Biochemist: Which surface of the target does this minibinder cover? We are looking at a DUF3301 domain-containing protein from Pelomicrobium, possibly just one domain of it.

Target sequence: MAWEIIALLALAAGLAFWYDTLRAREAALKVGKSLCQRAGVQLLDETVTVAAWGVGRNFNGRLAIRRRYRFEYSDTGDNRRQGCILLLGTEVLEARLEPDGGRPWPQTSP

Starting binder: PPRYAFLIQLAIQSLYIDIVHIIILIHLIREGDIILALIHLIAFIILNYIQYRVFVYYKRRMEESEREYRELRRRYGGGGREGFRRALRRRRRQ

This is the structural model for those sequences.
């Protein structure tokens, strides 16, 4: 009896996680494209991947899956540089371009 | 890191869902709950179709993006950072 309920919950969790993964990636792509457009570089869409997972609380105090994405972009057409996007659910916590091996991008202001 | 890591992640998640669903389906058949087993079979088919469509959608989208980048590189690459940025701005105005 109890294991049937556990199996159904496992299925529901798997489906929820699958859907959340898609939502998060779409949010990450939108942010990444916007960031690259402002910086005048080309986002390499095929390289947006989850580098780390976690759990955190959003502004409402509800638990959400925290995801750190790494992506690549090109600023000369001949290179690939890395960037980072941190999401909590679909909420963007951090997004930046990492010009030289993950060093902070030179900034005048946020 | 492989450029298809996201697609691999989707495939792994789909496999997990499929395995759990098959276990539930086998259990329902062994218990003799034929009606519930049929409902889960239909759900299984629909879920796999959706997962397949989503997987193919992202695969095509990634391939299209890569082709676009190669075209930009071929036409405008080698002109330096400013040349490439100007080309990207021109395309975005379309």
């Amino acid at each position: 009896m109890a294991w049937e309920i556990i199996a159904l919950l496992a299925l529901a969790a798997g489906l929820a996680f699958w859907y959340d993964t898609l939502r998060a990636r779409e949010a990450a792509l939108k942010v990444g494209k916007s960031l690259c457009q402002r910086a005048g570089v080309q986002l390499l869409d095929e390289t947006v991947t989850v580098a780390a997972w976690g759990v955190g609380r959003n502004f409402n105090g509800r638990l959400a899956i925290r995801r750190r994405y790494r992506f690549e972009y090109s600023d000369t057409g001949d290179n690939r540089r890395q960037g980072c996007i941190l999401l909590l659910g679909t909420e963007v916590l951090e997004a930046r371009l990492e010009p030289d091996g993950g060093r902070p991008w030179p900034q005048t202001s946020p | 890191p492989p450029r298809y890591a996201f697609l691999i992640q989707l495939a792994i998640q789909s496999l997990y869902i499929d395995i759990v669903h098959i276990i539930i389906l086998i259990h329902l058949i062994r218990e003799g709950d034929i009606i519930l087993a049929l409902i889960h079979l239909i759900a299984f088919i629909i879920l796999n179709y959706i997962q397949y469509r989503v997987f193919v959608y992202y695969k095509r989208r990634m391939e299209e993006s890569e082709r676009e980048y190669r075209e930009l590189r071929r036409r405008y690459g080698g002109g330096g950072r400013e040349g490439f940025r100007r080309a990207l701005r021109r395309r975005r105005r379309q």

Structural biologist: The binder's first two helices lie along the target's largely hydrophobic N-terminal helix. The end of its second helix and its third cover a more polar patch, around target Gln42 and the loop from Ser74 to Gly77. All the structures and binding outcomes we discuss are model predictions, not measurements.

Biochemist: The starting binder is the current lead, and every mutation is in the binder. What about Val20 to Leu with His21 to Asn?

Structural biologist: Both first-helix residues rest against target Leu11. Predicted affinity is essentially unchanged, so the lead stays. Leu20 and Asn21 keep that contact and Leu20 adds target Ala10, but binder Ile24 loses Leu11, perhaps an even trade.

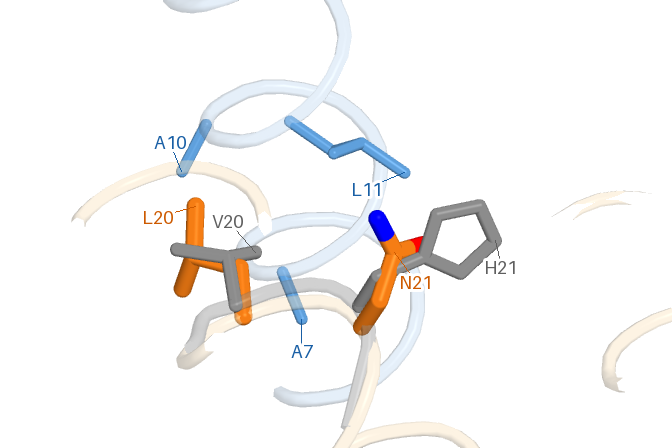
Val20 to Leu and His21 to Asn near target Ala7, Ala10 and Leu11, with old side chains gray, new ones orange and target residues blue. Each close-up shows one of several predicted models, with close polar atoms joined by dashes; the description keeps to bonds found in a majority of the models.

Biochemist: And Val20 to Ile with His27 to Arg?

Structural biologist: Val20 meets target Leu11, while His27 touches target Trp3 and hydrogen-bonds to Glu4. The design is predicted to bind about as well and is not kept. Ile20 holds its contact, but Arg27 retains only Trp3, suggesting that the hydrogen bond is dispensable.

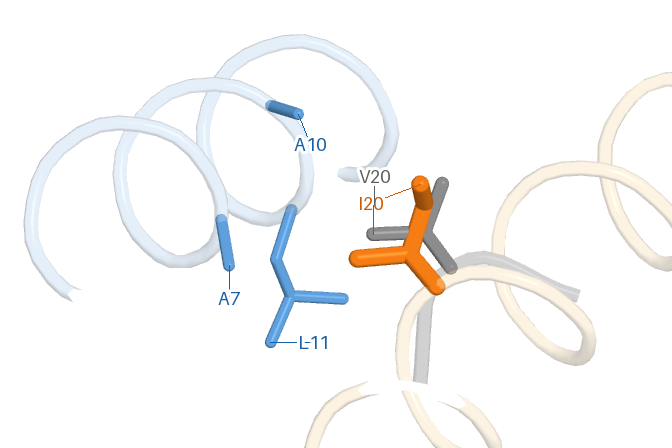
Val20 to Ile beside target Ala7, Ala10 and Leu11.

Biochemist: What happens with Met62 to Tyr and Phe84 to Ser?

Structural biologist: Met62, in the second helix, touches target Glu46. Phe84, in the third, spreads across target Gln42 and Ser74 through Gly77. Predicted affinity decreases. The variant cannot be placed reliably, so its contacts are unknown, though a serine could hardly cover what the ring does.

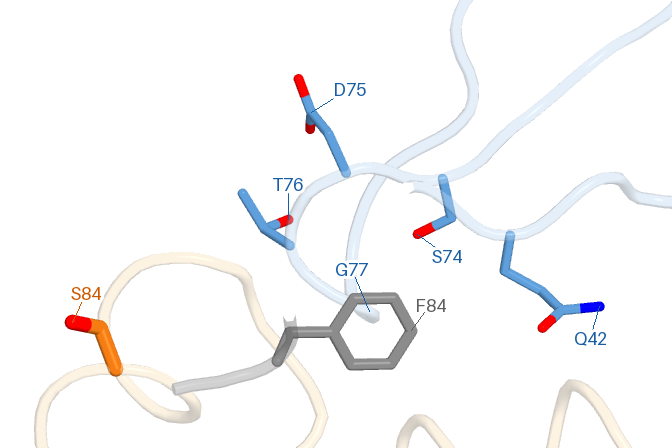
Phe84 to Ser, overlaid on the earlier design's pose, near target Gln42 and Ser74 through Gly77.

Biochemist: Suppose Phe84 goes to Ile, and Arg81 to Lys?

Structural biologist: Phe84 covers that loop, and binder Arg81 forms a salt bridge with target Asp75. This is a predicted loss. Ile84 reaches only target Thr76 and Gly77, and Lys81 merely grazes Thr76. Reduced coverage and the missing bridge could both contribute.

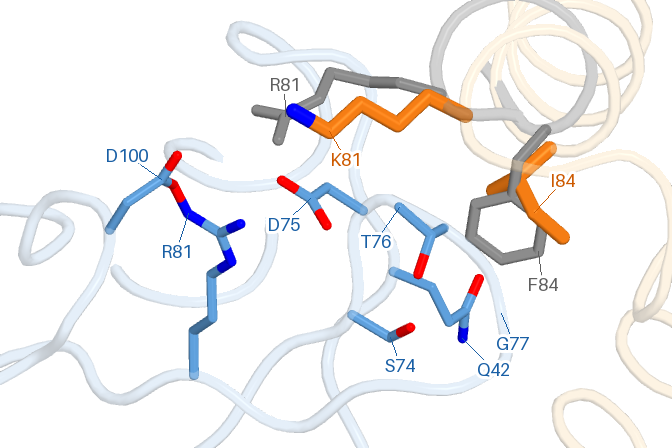
Phe84 to Ile and Arg81 to Lys around target Gln42, Asp75, Thr76 and Gly77.

Biochemist: How about His27 to Lys with Phe84 to Ala?

Structural biologist: These replace the hydrogen bond donor to target Glu4 and the ring over the loop. The design is predicted to bind worse. Lys27 keeps only target Trp3, and Ala84 makes no lasting contact. Since Arg27 gives up the same hydrogen bond without apparent cost, I suspect the missing ring.

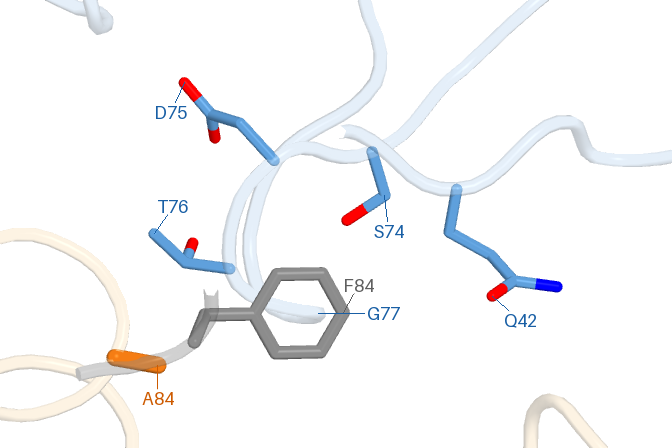
Phe84 to Ala facing target Gln42 and Ser74 through Gly77.

Biochemist: What do Ile24 to Trp and Gln51 to Trp do?

Structural biologist: Ile24 sits against target Ala7 and Leu11, and Gln51, in the second helix, against target Trp18. Predicted affinity falls. Trp24 adds target Glu4 and Leu8, and Trp51 still meets Trp18, so those contacts don't explain it. Bulky rings may disturb how the helices settle together.

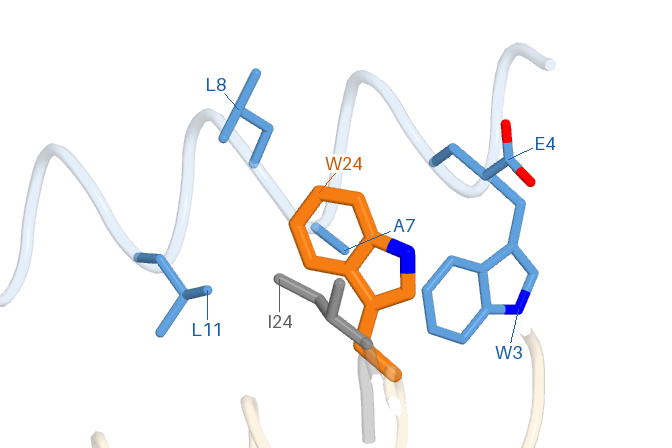
Ile24 to Trp among target Glu4, Ala7, Leu8 and Leu11.

Biochemist: And Leu72 to Glu with Leu88 to Met?

Structural biologist: Leu72, late in the second helix, just brushes target Gln42, while Leu88, in the third, nestles against target Val41 and Gln42. The prediction is for weaker binding. Glu72 remains marginal, and Met88 only skims target Gly40. Leucine's branched shape may fit better there than a flexible methionine.

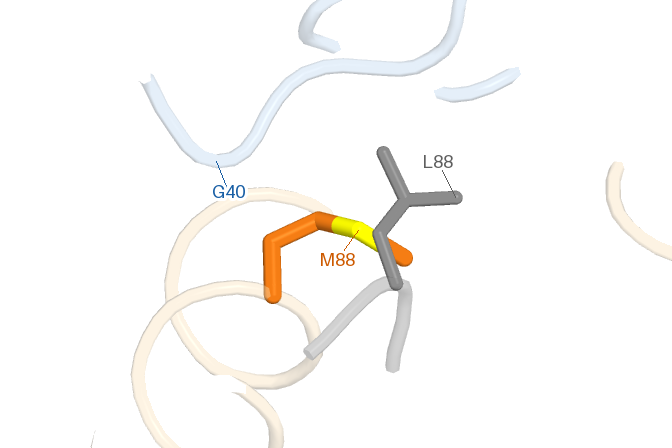
Leu88 to Met near target Gly40, with the old binder overlaid on the new pose.

Biochemist: What about Tyr69 to Asn with Leu72 to Phe?

Structural biologist: Tyr69 lies against target Leu44 and hydrogen-bonds to Ser74 and the Gly77 backbone, while Leu72 brushes target Gln42. Predicted affinity increases greatly, and this becomes the current lead. Asn69 hydrogen-bonds to target Gln42 and the Leu43 backbone, and binder Ser65 gains a hydrogen bond to target Asp45. Phe72 still hardly reaches Gln42. A short amide, able to donate and accept hydrogen bonds, plausibly lets the helix settle against this polar stretch, but the two mutations' effects aren't separated.

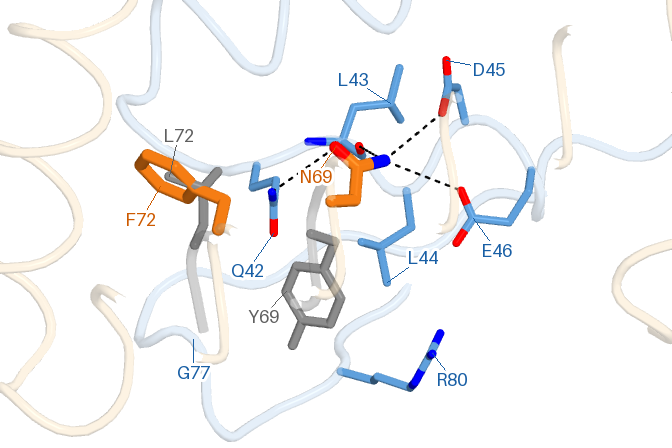
Tyr69 to Asn and Leu72 to Phe beside target Gln42 through Glu46.

Biochemist: From that lead, what about His40 to Tyr and Arg81 to Tyr?

Structural biologist: His40, in the second helix, grazes target Leu8, and binder Arg81 rests on target Asp75. The result is a large predicted loss. Tyr40 brushes target Leu11, while Tyr81 keeps Asp75 and hydrogen-bonds to the target's Ala39 backbone. The contacts offer little explanation, though removing a positive charge beside an aspartate may matter.

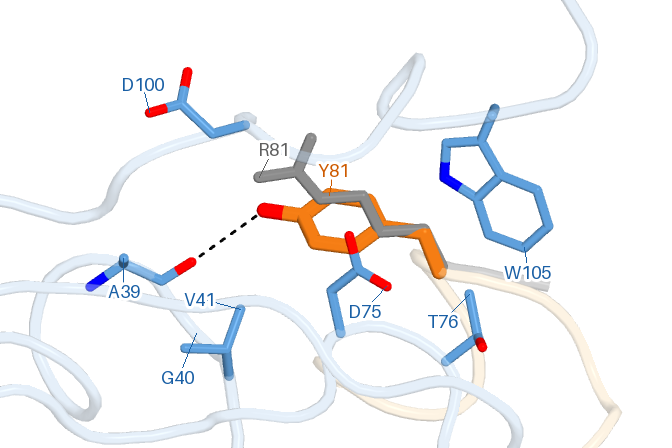
Arg81 to Tyr near target Ala39, Gly40 and Asp75.

Biochemist: And Phe6 to Asn, with Phe72 back to Leu?

Structural biologist: Phe6, in the first helix, leans on target Arg25, and Phe72 is at the fringe of target Gln42. This design is predicted to bind far worse. Asn6 keeps Arg25, adds target Thr49 and hydrogen-bonds to the Val48 backbone, while Leu72 touches Gln42 more fully. However, binder Leu10 loses target Leu22, and binder Ser65 loses its hydrogen bond. Either ring may help position its helix.

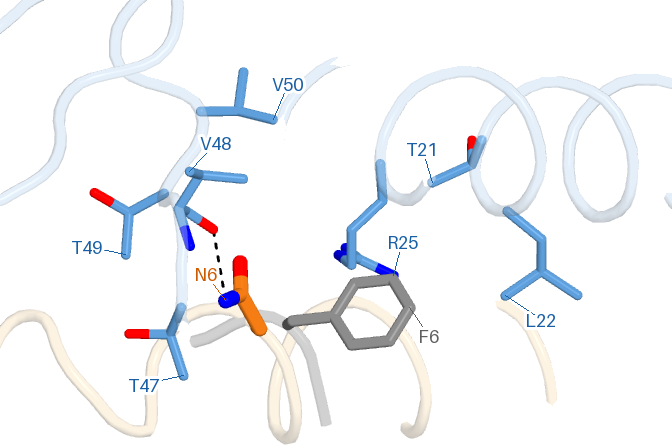
Phe6 to Asn near target Arg25, Val48 and Thr49.

Biochemist: How does Arg61 to Gln with Phe84 to Leu fare?

Structural biologist: Arg61, in the second helix, forms a salt bridge with target Glu26, and Phe84 spans target Gln42 and the loop. Predicted affinity drops sharply. Neutral Gln61 only skims target Leu29 and Lys33. Leu84 meets target Val41, Gln42 and Asp75 but misses the rest of the loop. Lost charge pairing and lost coverage are both plausible causes.

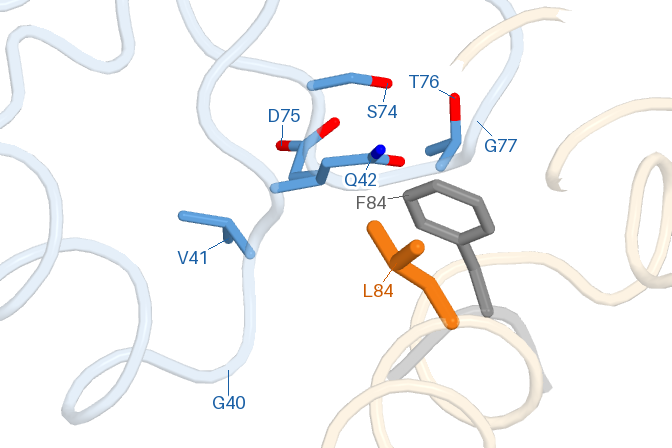
Phe84 to Leu beside target Val41, Gln42 and Ser74 through Gly77.

Biochemist: What of Ile24 to Asn and Arg85 to Leu?

Structural biologist: In this lead, Ile24 touches target Ala7, Leu8 and Leu11, and Arg85, in the third helix, touches target Gly40. The predicted loss is large. Asn24 retains only Ala7, and Leu85 has no persistent partner. A polar amide probably suits that greasy patch poorly, though the arginine may count too.

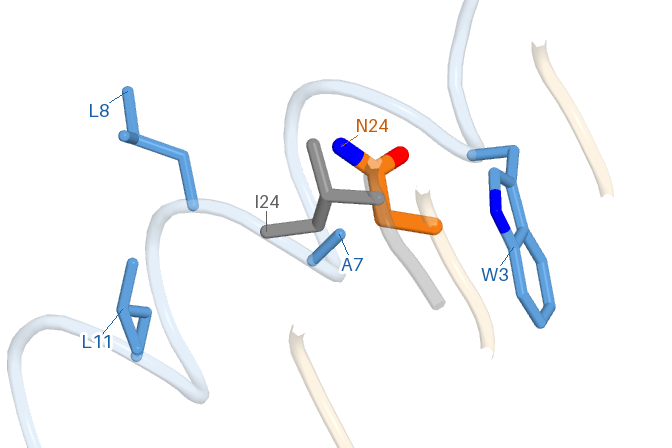
Ile24 to Asn near target Ala7, Leu8 and Leu11.

Biochemist: And Gln9 to Glu with Gly77 to Ala?

Structural biologist: Gln9, in the first helix, grazes target Thr21 and Val50. Binder Gly77, in the loop before the third helix, skims target Thr76, Gly77 and Asp78. Predicted affinity increases, making this the current lead. Glu9 stays peripheral, while Ala77 settles against target Gly77, although binder Gly78 loses a backbone hydrogen bond to target Asp78. The methyl group may fill a small gap or stiffen the loop, but Glu9 could also contribute.

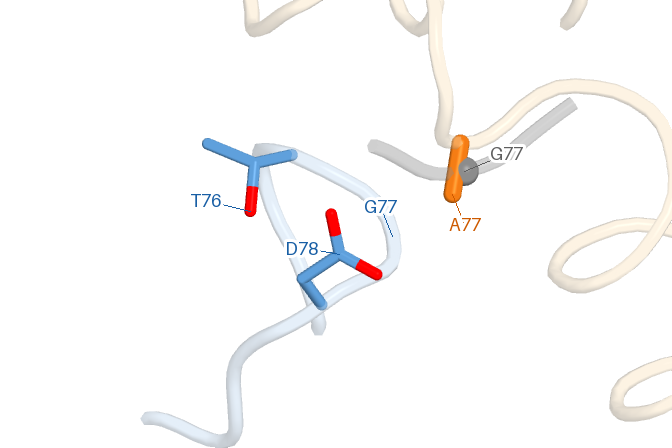
Gly77 to Ala opposite target Thr76, Gly77 and Asp78.

Biochemist: Building on that, what about Pro2 to Asp and Gln51 to Leu?

Structural biologist: Pro2, at the start of the first helix, touches target Thr47, and Gln51 meets target Trp18. The design is predicted to bind worse. Asp2 leaves Thr47 and only brushes target Thr49. Leu51 keeps Trp18, but binder Gln13 no longer nestles against target Thr21. The first helix may be seated less well.

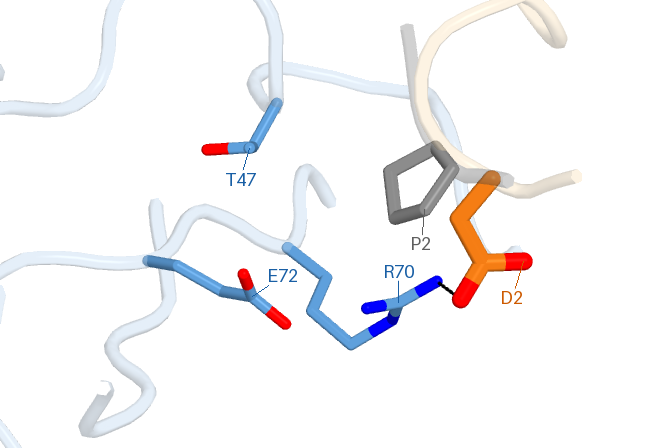
Pro2 to Asp near target Thr47, Arg70 and Glu72.

Biochemist: And Pro2 to Ala with Arg73 to Leu?

Structural biologist: Pro2 rests on target Thr47. Arg73, late in the second helix, touches target Gln42 and Gly77, close to the like-charged Arg80. Predicted affinity decreases. Ala2 keeps Thr47, and Leu73 shifts to target Leu44 and Ser74. Binder Asn69 and Ala77 both lose some packing, which may outweigh any relief from repulsion.

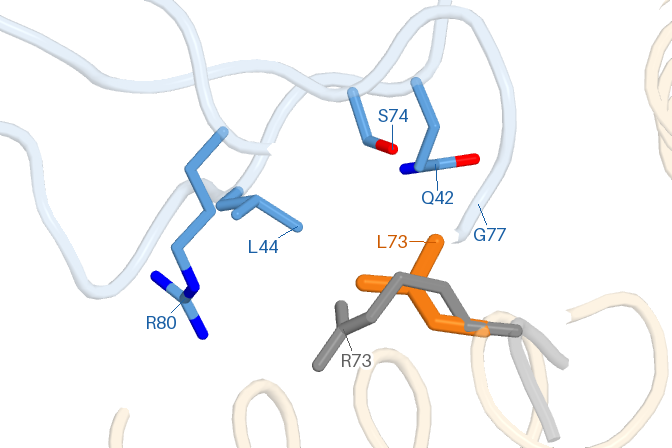
Arg73 to Leu among target Gln42, Leu44, Ser74, Gly77 and Arg80.

Biochemist: What happens with Glu9 to Ser and Leu88 to Tyr?

Structural biologist: Glu9 lightly touches target Thr21 and Val50, and Leu88 sits against target Val41 and Gln42. Binding is predicted to be much weaker. Neither new residue holds a contact, and binder Arg92 loses target Gln37. Tyrosine may not fit the leucine's spot, although Ser9 could share the blame.

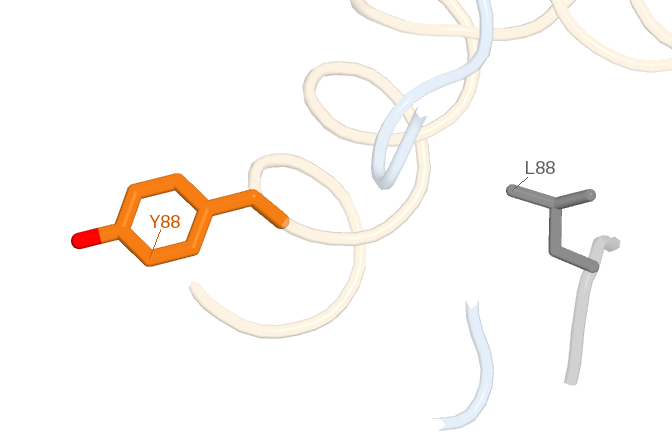
Leu88 to Tyr, with the old binder overlaid on the new pose and no target residue near enough to show.

Biochemist: How about Tyr58 to Trp with Phe72 to Asn?

Structural biologist: Tyr58, in the second helix, lies against target Leu22 and hydrogen-bonds to Glu26, while Phe72 grazes target Gln42. Predicted affinity falls steeply. Trp58 touches target Arg25, Glu26 and Leu29 but gives up Leu22 and the hydrogen bond, and Asn72 meets Gln42. Tyrosine's ring and hydroxyl seem suited to this mixed surface, though losing Phe72 may also hurt.

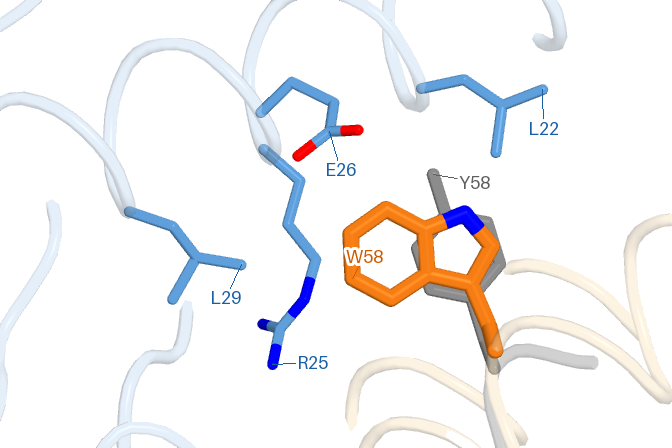
Tyr58 to Trp near target Leu22, Arg25, Glu26 and Leu29.

Biochemist: And Ser65 to Arg with Phe72 to Lys?

Structural biologist: Ser65, in the second helix, hydrogen-bonds to target Asp45, and Phe72 brushes target Gln42. This gives a large predicted loss. Arg65 forms a salt bridge with Asp45 but approaches the positive target Lys33, and Lys72 stays marginal. Binder Asn69 loses its packing against Gln42 and a hydrogen bond to Asp45. A long, charged side chain may disrupt that network, or the missing ring may be responsible.

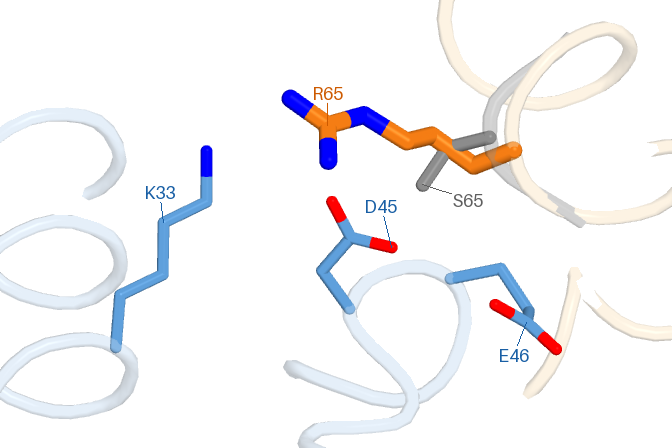
Ser65 to Arg near target Lys33, Asp45 and Glu46.

Biochemist: What about Ala77 to Met and Leu88 to Glu?

Structural biologist: Ala77 touches target Gly77, and Leu88 touches target Val41 and Gln42. The design is predicted to bind far worse. Met77 moves over to target Asp78, and Glu88 finds no stable partner. As with methionine and tyrosine at 88, the leucine's contacts vanish, which suggests a close fit there, though Met77 may also be too large.

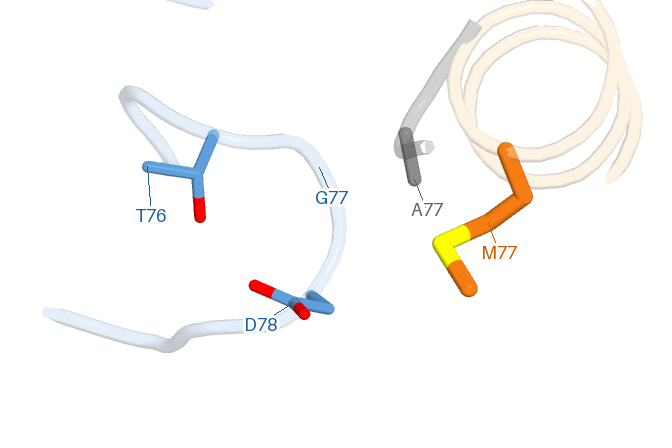
Ala77 to Met beside target Thr76, Gly77 and Asp78.

Biochemist: Which design comes out best overall?

Structural biologist: The one carrying Tyr69 to Asn, Leu72 to Phe, Gln9 to Glu and Gly77 to Ala. It is predicted to bind far better than the starting binder, with a confidently modelled interface.

Final binder: PPRYAFLIELAIQSLYIDIVHIIILIHLIREGDIILALIHLIAFIILNYIQYRVFVYYKRRMEESERENREFRRRYAGGGREGFRRALRRRRRQ

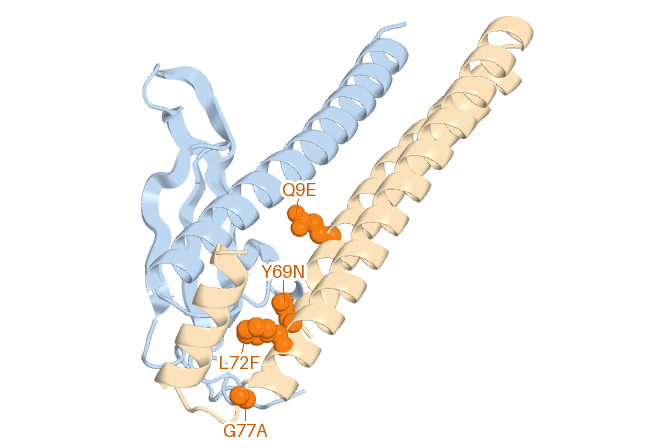
The final complex, with the target pale blue, the binder pale orange and side chains that differ from the start as orange spheres.

Biochemist: So what does this target want from a binder?

Structural biologist: Mutations come in pairs, so individual preferences are inferences. Along the target's N-terminal helix, the predictions favor medium hydrophobic side chains at binder positions 17, 20 and 24, with some latitude at 20. They also favor keeping binder Phe6 against target Arg25, Gln13 and Gln51 against target Trp18, and Tyr58 and Arg61 to pair with target Glu26.

From target Gln42 to Glu46, they favor short hydrogen-bonding partners, binder Ser65 and Asn69. Nearby, they favor a broad ring at binder position 84 over the target loop, leucine at 88 against target Val41, arginine at 81 by target Asp75 and a small residue at 77. Binder Phe72 is worth keeping despite its slight contact, since every design replacing it is predicted to bind far worse.

They argue against shrinking binder Phe84, replacing Leu88, putting a bulky or polar residue at 24 and crowding position 65. An extra contact or salt bridge does not ensure a predicted gain, especially when neighboring residues lose theirs.